# Reviewing a nanobody against a bacterial type III effector

The surface this nanobody covered on its target, a bacterial type III effector, was a patch of helices rich in leucine and alanine, bordered by loops and a few acidic side chains. The structures and binding effects described here were all computed, and none was measured.

Target sequence: MALGFGMKMELQQFLDALASSPEKIEFETTMAVIEDNYDFTPAAFTNGNTQNDANENNGSCKIFAFGLLNALDKEATLACFGRFYREDVLLHPENNDHQNIRNFMVTGWEGIQFETSALTAK

Starting nanobody: EVQLQESGGGLVQAGGSLRLSCAASGSTSGIAIMGWYRQAPGKQREVVAVINLEGATMYVDSVKGRFTISRDNAKNTVYLQMNSLKPEDTAVYYCNVKKSYRSGREEWGKGTLVTVSS

Folding the sequences together gives this model.
Amino acid sequence: MALGFGMKMELQQFLDALASSPEKIEFETTMAVIEDNYDFTPAAFTNGNTQNDANENNGSCKIFAFGLLNALDKEATLACFGRFYREDVLLHPENNDHQNIRNFMVTGWEGIQFETSALTAK
Amino acid sequence: EVQLQESGGGLVQAGGSLRLSCAASGSTSGIAIMGWYRQAPGKQREVVAVINLEGATMYVDSVKGRFTISRDNAKNTVYLQMNSLKPEDTAVYYCNVKKSYRSGREEWGKGTLVTVSS
């Protein structure tokens, strides 16, 4: 729940919130719902021009795997990054931080390739 | 409603190859993910590979480098090229499709048996 930031959220409740109020999604809520519903295994993945080795950028690894397994579109996937997307990236378009978010804005799902599954449903 | 028709299973010797196909028909608008899952006797069904509309893929570790998933969006068909097959790949393989996360709709094929003999 948004009021109970950091509380466990069922997968379907999160997906409903993502669909109805993407601007209210917090990164920590995304991480919690992934942890509650999946076992994570670090995996290498490509995102546009960025090659991520296993254990590099695990937040991005989790969010892109989560989006792939749950059929998220580009915008819903970006919303899962919360304030890293809405503030750090959107309000500062000339910065060079958060390259996985910035690359995904450009190439979307066409630029994403995983070596192996990073998430296994519990 | 979506109907799924799998083909390509069978008996093959270890080291051999098979190509699975799954064609989706009916209400195919909005199919976002197509994938293959498998279930060996006495085991839980596991993901083998998934591919989304834009071509992003993910594989279970045990098939990395041996299996390739692809899709033809015009035909609403997903393929699984299985090379270097091992006896532990023996399972019933199920086609799966998922629509947008907003709808939550998912459909399963009836399955096709793959048997890999040593």

Numbering runs sequentially along each chain and follows no antibody scheme. The binder's CDR1 and CDR2 lay over target L68 and L69, with CDR2 continuing along the target's stretch from W109 to S117. CDR3 reached a pocket lined by target L15, L18, A19, L72 and A76. Each mutation was made on the current lead, initially the starting nanobody, and compared with it.

## 1. N52→D

Binder N52, in CDR2, rested against target L68 and W109. With aspartate there, predicted affinity fell sharply. D52 kept only L68, and binder V50 and M58 lost their contacts with that leucine, although some new contacts formed elsewhere. A negative charge was probably costly beside hydrophobic residues and near the acidic target E110.

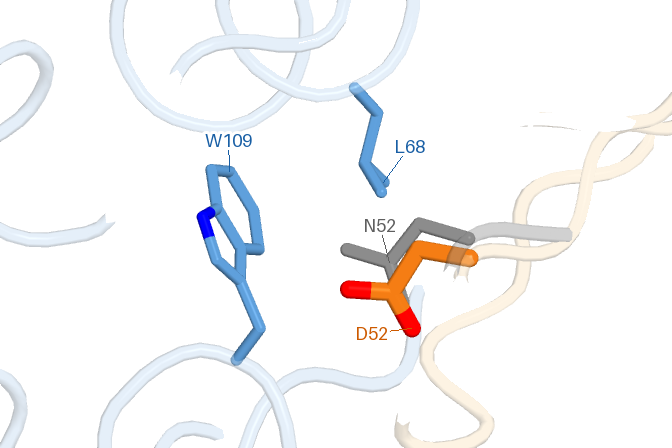
N52→D beside target L68 and W109, with the old side chain gray, the new one orange and target residues blue. Throughout, dashed lines are the polar contacts of just the one model drawn; the text follows the consensus of the predictions, so the two can differ.

## 2. Y101→W

In CDR3, Y101 filled the pocket of target L15, L18, A19, L72 and A76, and also met A71 through both packing and a backbone hydrogen bond. Tryptophan ranked lower. It kept the packing and added a hydrogen bond to target D73, but lost the backbone bond to A71, perhaps because the larger ring displaced the loop.

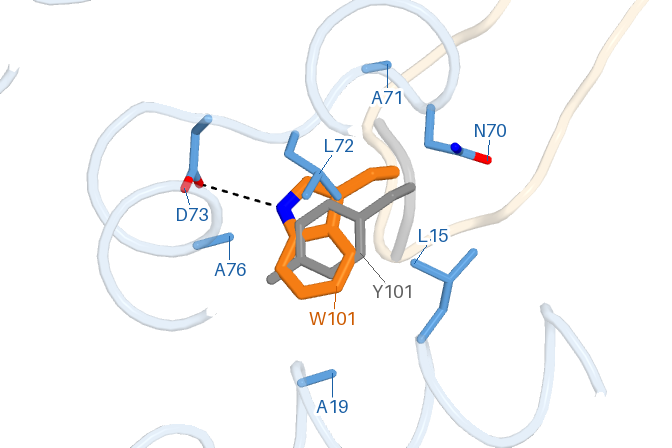
Y101→W among target L15, A19, A71, L72, D73 and A76.

## 3. Y59→F

Y59 of CDR2 formed a backbone hydrogen bond with target S117. Changing it to phenylalanine left computed binding about level. The bond survived, as expected for an interaction that does not use the tyrosine hydroxyl.

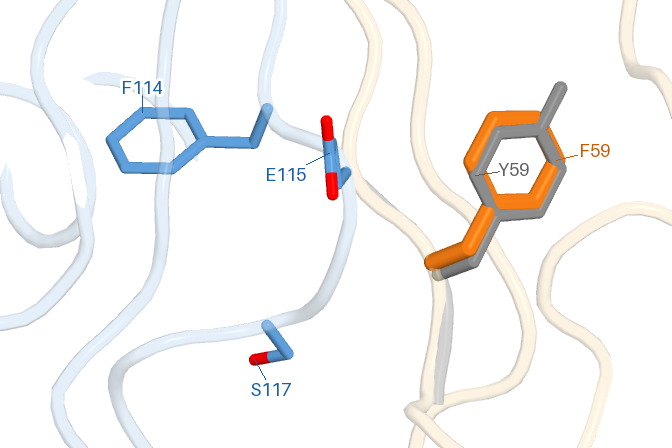
Y59→F near target F114, E115 and S117.

## 4. Y101→R

Arginine replaced the tyrosine occupying the target's leucine and alanine pocket. The design came out far behind in the prediction. R101 formed a salt bridge with target D73 but gave up L15, L18 and A71, including the backbone bond. A charge pair at the rim apparently could not repay the loss of a ring inside.

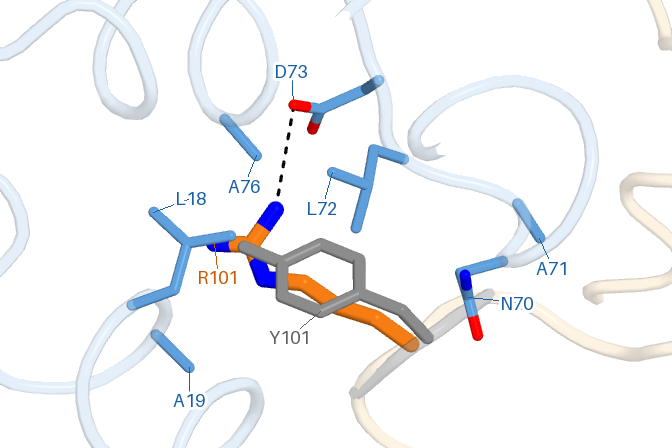
Y101→R with target L18, A19, A71, L72, D73 and A76.

## 5. K99→A

K99, in CDR3, only grazed target A71. Trimming it to alanine made little difference to predicted affinity. The contact stayed just as faint, suggesting that the lysine had contributed little.

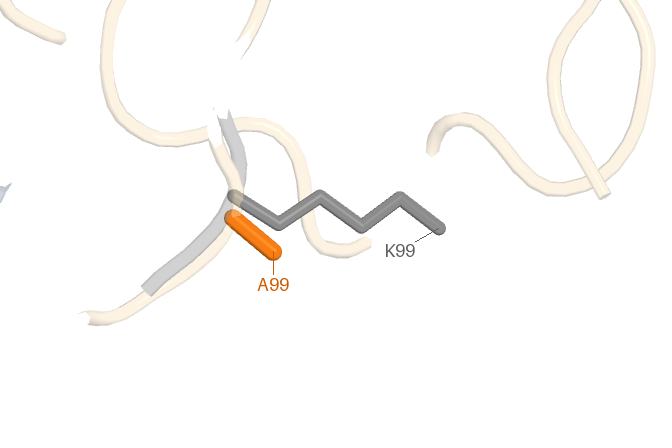
K99→A, with no target residue close enough to be drawn.

## 6. A56→G

A56 of CDR2 sat against target I112. Removing its methyl group was predicted to weaken binding greatly. New backbone hydrogen bonds joined G56 to target W109 and binder T57 to target I112, but the I112 packing vanished, as did binder contacts with target L68, E110 and Q113. Glycine's flexibility may have let the loop settle into a poorer fit.

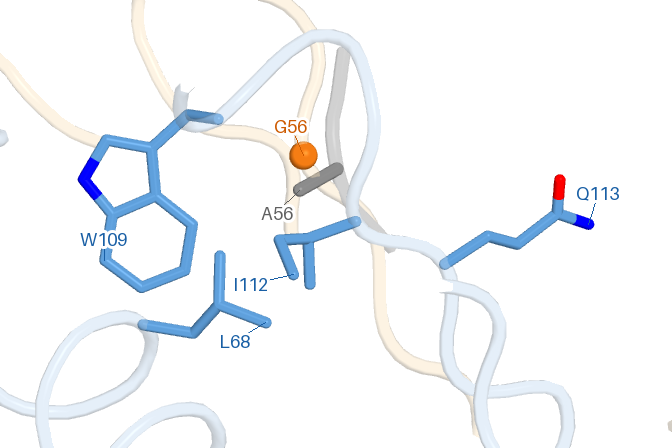
A56→G beside target L68, W109, I112 and Q113.

## 7. S100→G

S100, in CDR3, lay at the fringe of target A71. The glycine variant ranked about the same. It too brushed A71 with only small changes elsewhere, so the serine side chain seemed dispensable.

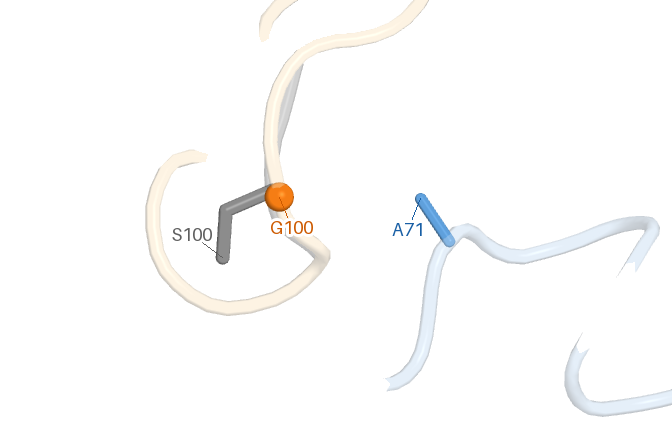
S100→G next to target A71.

## 8. I33→R

I33 of CDR1 made hydrophobic contacts with target L68, L69 and A71. With arginine, computed binding went up, and this design became the current lead.

R33 let go of L68 but kept L69 and A71, and added a hydrogen bond to the L69 backbone. Arginine can lay its carbon chain along a nonpolar surface while its tip reaches a backbone carbonyl, which plausibly suited this helix end. The surroundings shifted too: binder V50 gained target L69 and binder K98 gained N70 and A71, while Y101 lost its packing and backbone bond with A71, and G55 its bond to Q113.

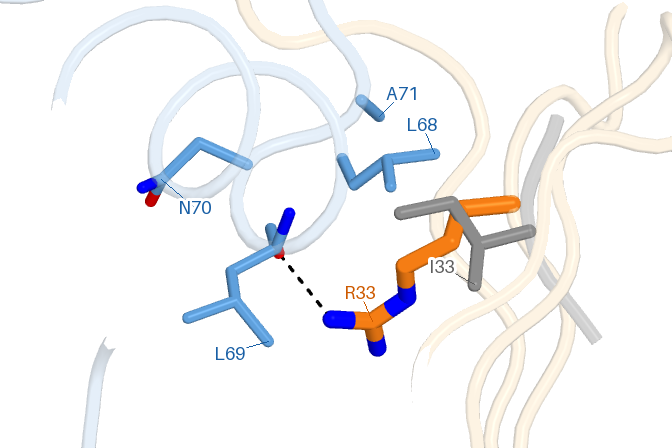
I33→R against target L68, L69, N70 and A71.

## 9. Y101→W

In the lead carrying R33, Y101 touched target L15, L18, A19, L72 and A76. Tryptophan here left predicted affinity essentially unchanged. It retained those contacts and added A71. The difference from round 2 may be that this lead had no backbone bond between Y101 and A71 left to lose.

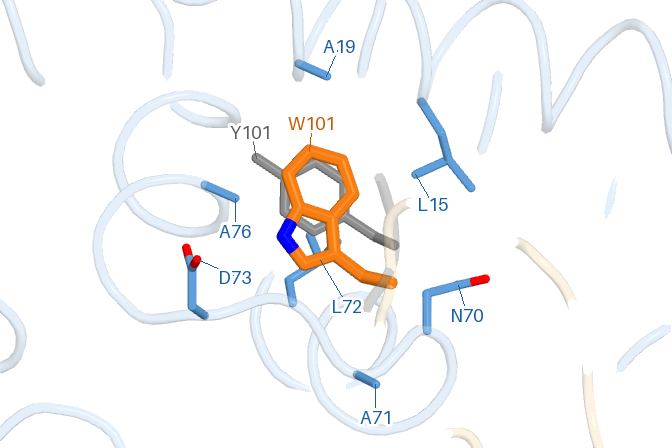
Y101→W in the pocket around target L15, A19, A71, L72 and A76.

## 10. T57→K

T57 of CDR2 had hydrogen-bonded to target Q113 and F114 in the starting design, but in the current lead it only skimmed L68 and F114. Lysine came out ahead in the prediction and was carried forward alongside R33. K57 touched the same two residues just as lightly, so the contacts did not explain the gain.

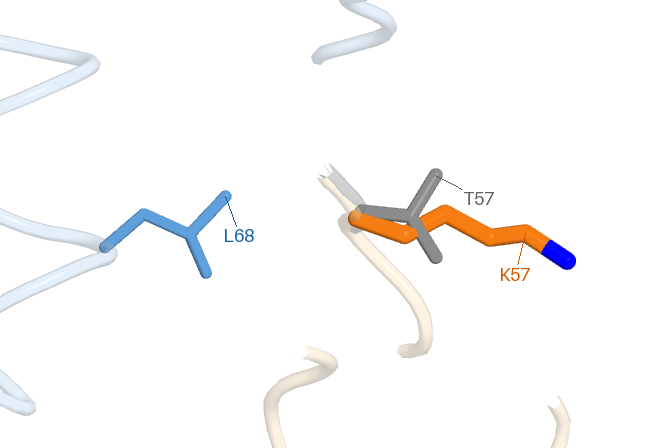
T57→K near target L68.

## 11. M58→I

M58, in CDR2, spanned target A65, L68, L69, F114 and S117. Isoleucine held computed binding roughly steady. Both it and binder V50 lost touch with L69, but the remaining hydrophobic packing of I58 evidently sufficed.

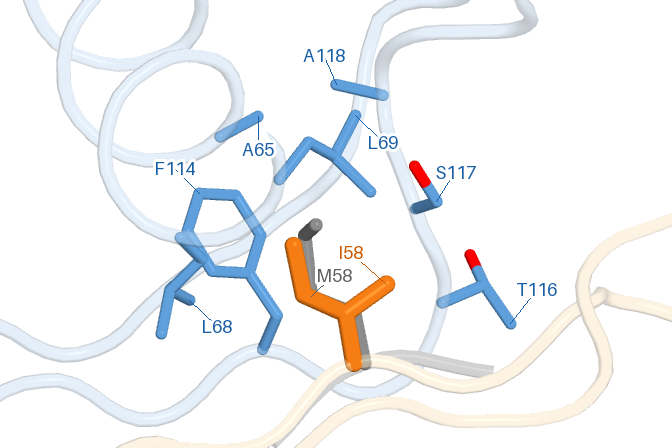
M58→I among target A65, L68, L69, F114 and S117.

## 12. Y59→F

By now the backbone of Y59 was hydrogen-bonded to both target E115 and S117. Phenylalanine ranked on a par with the current lead. The S117 bond remained and the E115 bond went, and as in round 3 the hydroxyl appeared unnecessary.

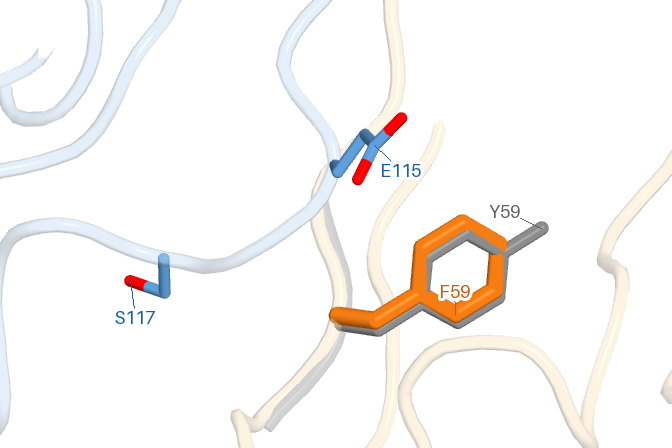
Y59→F beside target E115 and S117.

## 13. Y101→G

Y101 nestled against target L18, A19, L72 and A76 in the current lead. When glycine took its place, predicted affinity fell. G101 made only a glancing contact with A71. Binder S103 found hydrogen bonds to target Q12 and D16, but these apparently did not make up for the vacated pocket.

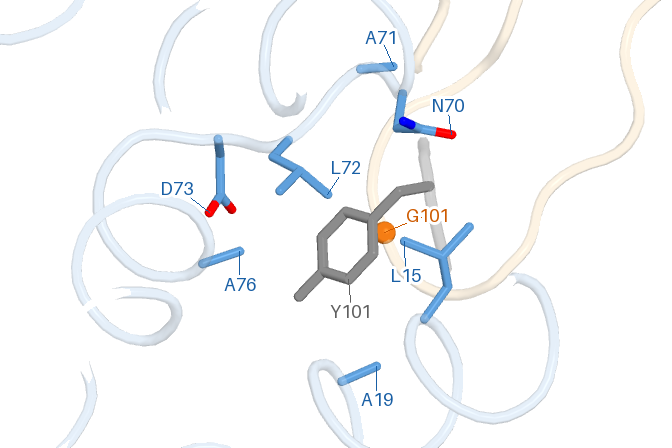
Y101→G with target L15, A19, A71, L72 and A76.

## 14. Y101→K

The same tyrosine, seated against target L18, A19, L72 and A76, was changed to lysine. Computed binding went down. K101 held no lasting contact with the target, probably because its charged tip favored water over a hydrophobic pocket.

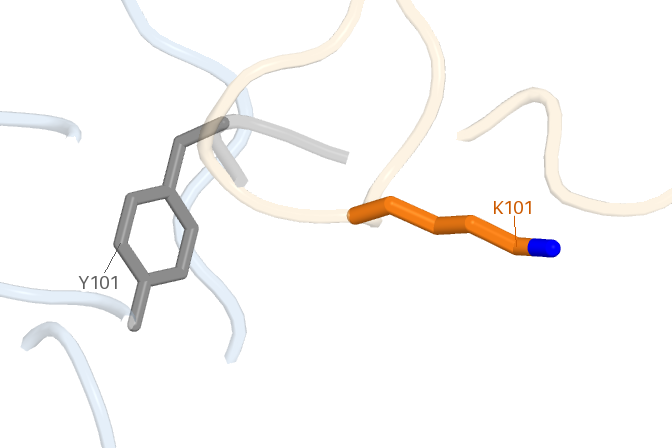
Y101→K with the old binder laid onto the new pose and no target residue close enough to be drawn.

## 15. Y101→R

Arginine was tried again in place of the tyrosine contacting target L18, A19, L72 and A76, now with R33 and K57 present. It ranked lower. R101 kept none of that packing and formed only the salt bridge to target D73, which again seemed a poor exchange for filling the pocket.

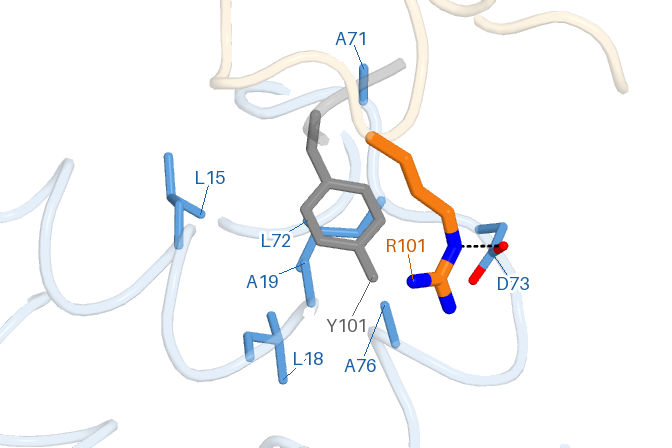
Y101→R near target L18, A19, L72, D73 and A76.

## 16. K57→H

K57 made only marginal contact with target L68 and F114. Histidine produced no clear change in the prediction, and its contacts were equally slight. Since histidine is mostly neutral, positive charge alone was an unlikely explanation for the gain in round 10.

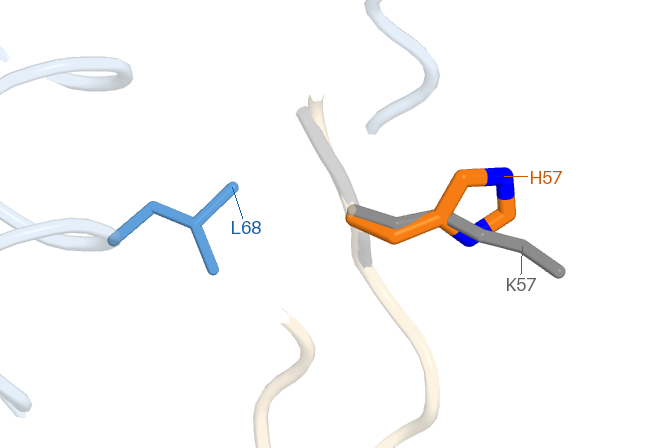
K57→H near target L68.

## 17. K99→F

K99 had no consistent target contact in the current lead. With phenylalanine, predicted affinity stayed about where it was. The new residue merely grazed target A71, and together with round 5 this suggested a position largely outside the interface.

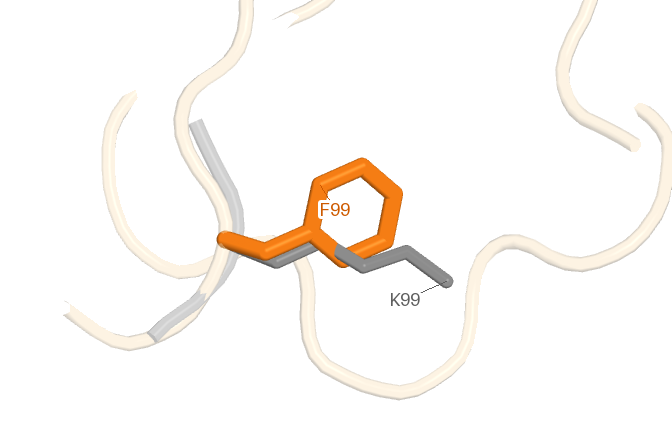
K99→F, with no target residue near enough to be drawn.

## 18. N52→G

In the current lead, N52 leaned on target L68. Replacing it with glycine was predicted to weaken binding. G52 scarcely reached the leucine, and binder E54 ended up close to the like-charged target E110. Asparagine may have both covered L68 and helped hold the loop in shape, without the charge that aspartate brought.

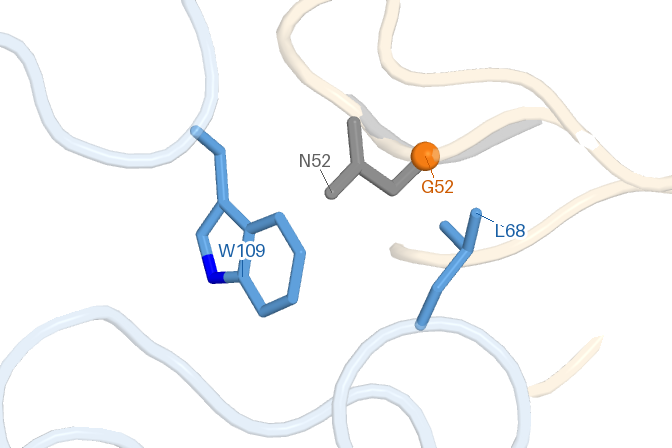
N52→G beside target L68 and W109.

## 19. Y101→W

Tryptophan was substituted for the tyrosine lying against target L18, A19, L72 and A76, this time in the lead with both R33 and K57. The two designs finished about even in the prediction. W101 added contacts with target L15 and A71 and a hydrogen bond to D73, while binder R33 lost its packing against L69. A wider set of contacts at one position did not bring a better design.

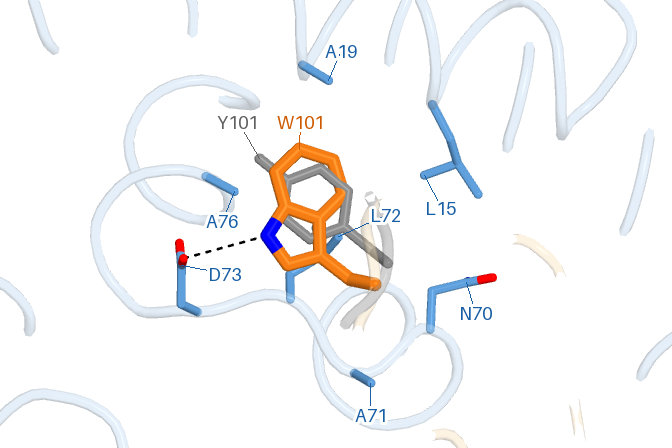
Y101→W among target L15, A19, A71, L72, D73 and A76.

## The resulting design

The best design overall was the lead from round 10, carrying I33→R and T57→K. It ranked higher than the starting nanobody, and its interface was predicted with confidence.

Final nanobody: EVQLQESGGGLVQAGGSLRLSCAASGSTSGIARMGWYRQAPGKQREVVAVINLEGAKMYVDSVKGRFTISRDNAKNTVYLQMNSLKPEDTAVYYCNVKKSYRSGREEWGKGTLVTVSS

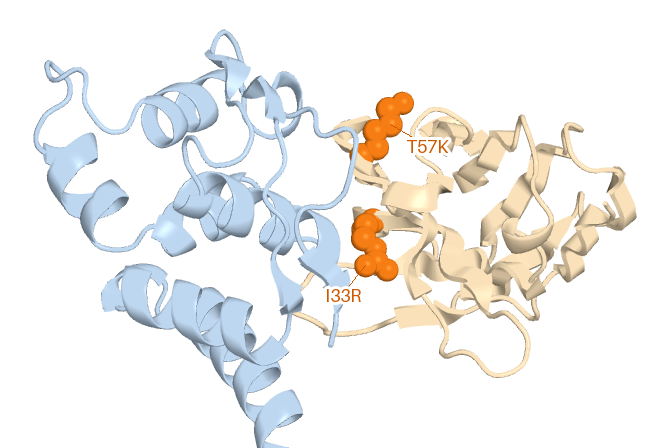
The whole final complex, with the target pale blue, the binder pale orange and the side chains that differ from the start as orange spheres.

## What the target wanted from a binder

The predictions favored an aromatic ring at binder position 101, in the pocket formed by target L18, A19, L72 and A76. Tyrosine served well, and tryptophan at best matched it. Glycine, lysine and arginine all lowered predicted affinity, even when arginine paired with target D73.

Around target L68 and L69, the predictions favored arginine over isoleucine at binder position 33, where it combined packing with a hydrogen bond to the target backbone. They also favored the neutral N52 and the small methyl group of A56, while either methionine or isoleucine suited position 58. Lysine improved on threonine at 57 for unclear reasons, and histidine did about as well as lysine.

At the edge, binder position 59 bonded to target S117 through its backbone and accepted either tyrosine or phenylalanine. Framework K64 formed a salt bridge with target E115, though its importance was never tested. Positions 99 and 100 tolerated the changes tried. The changes the predictions argued against most clearly were aspartate at 52, glycine at 52 or 56, and giving up the ring at 101.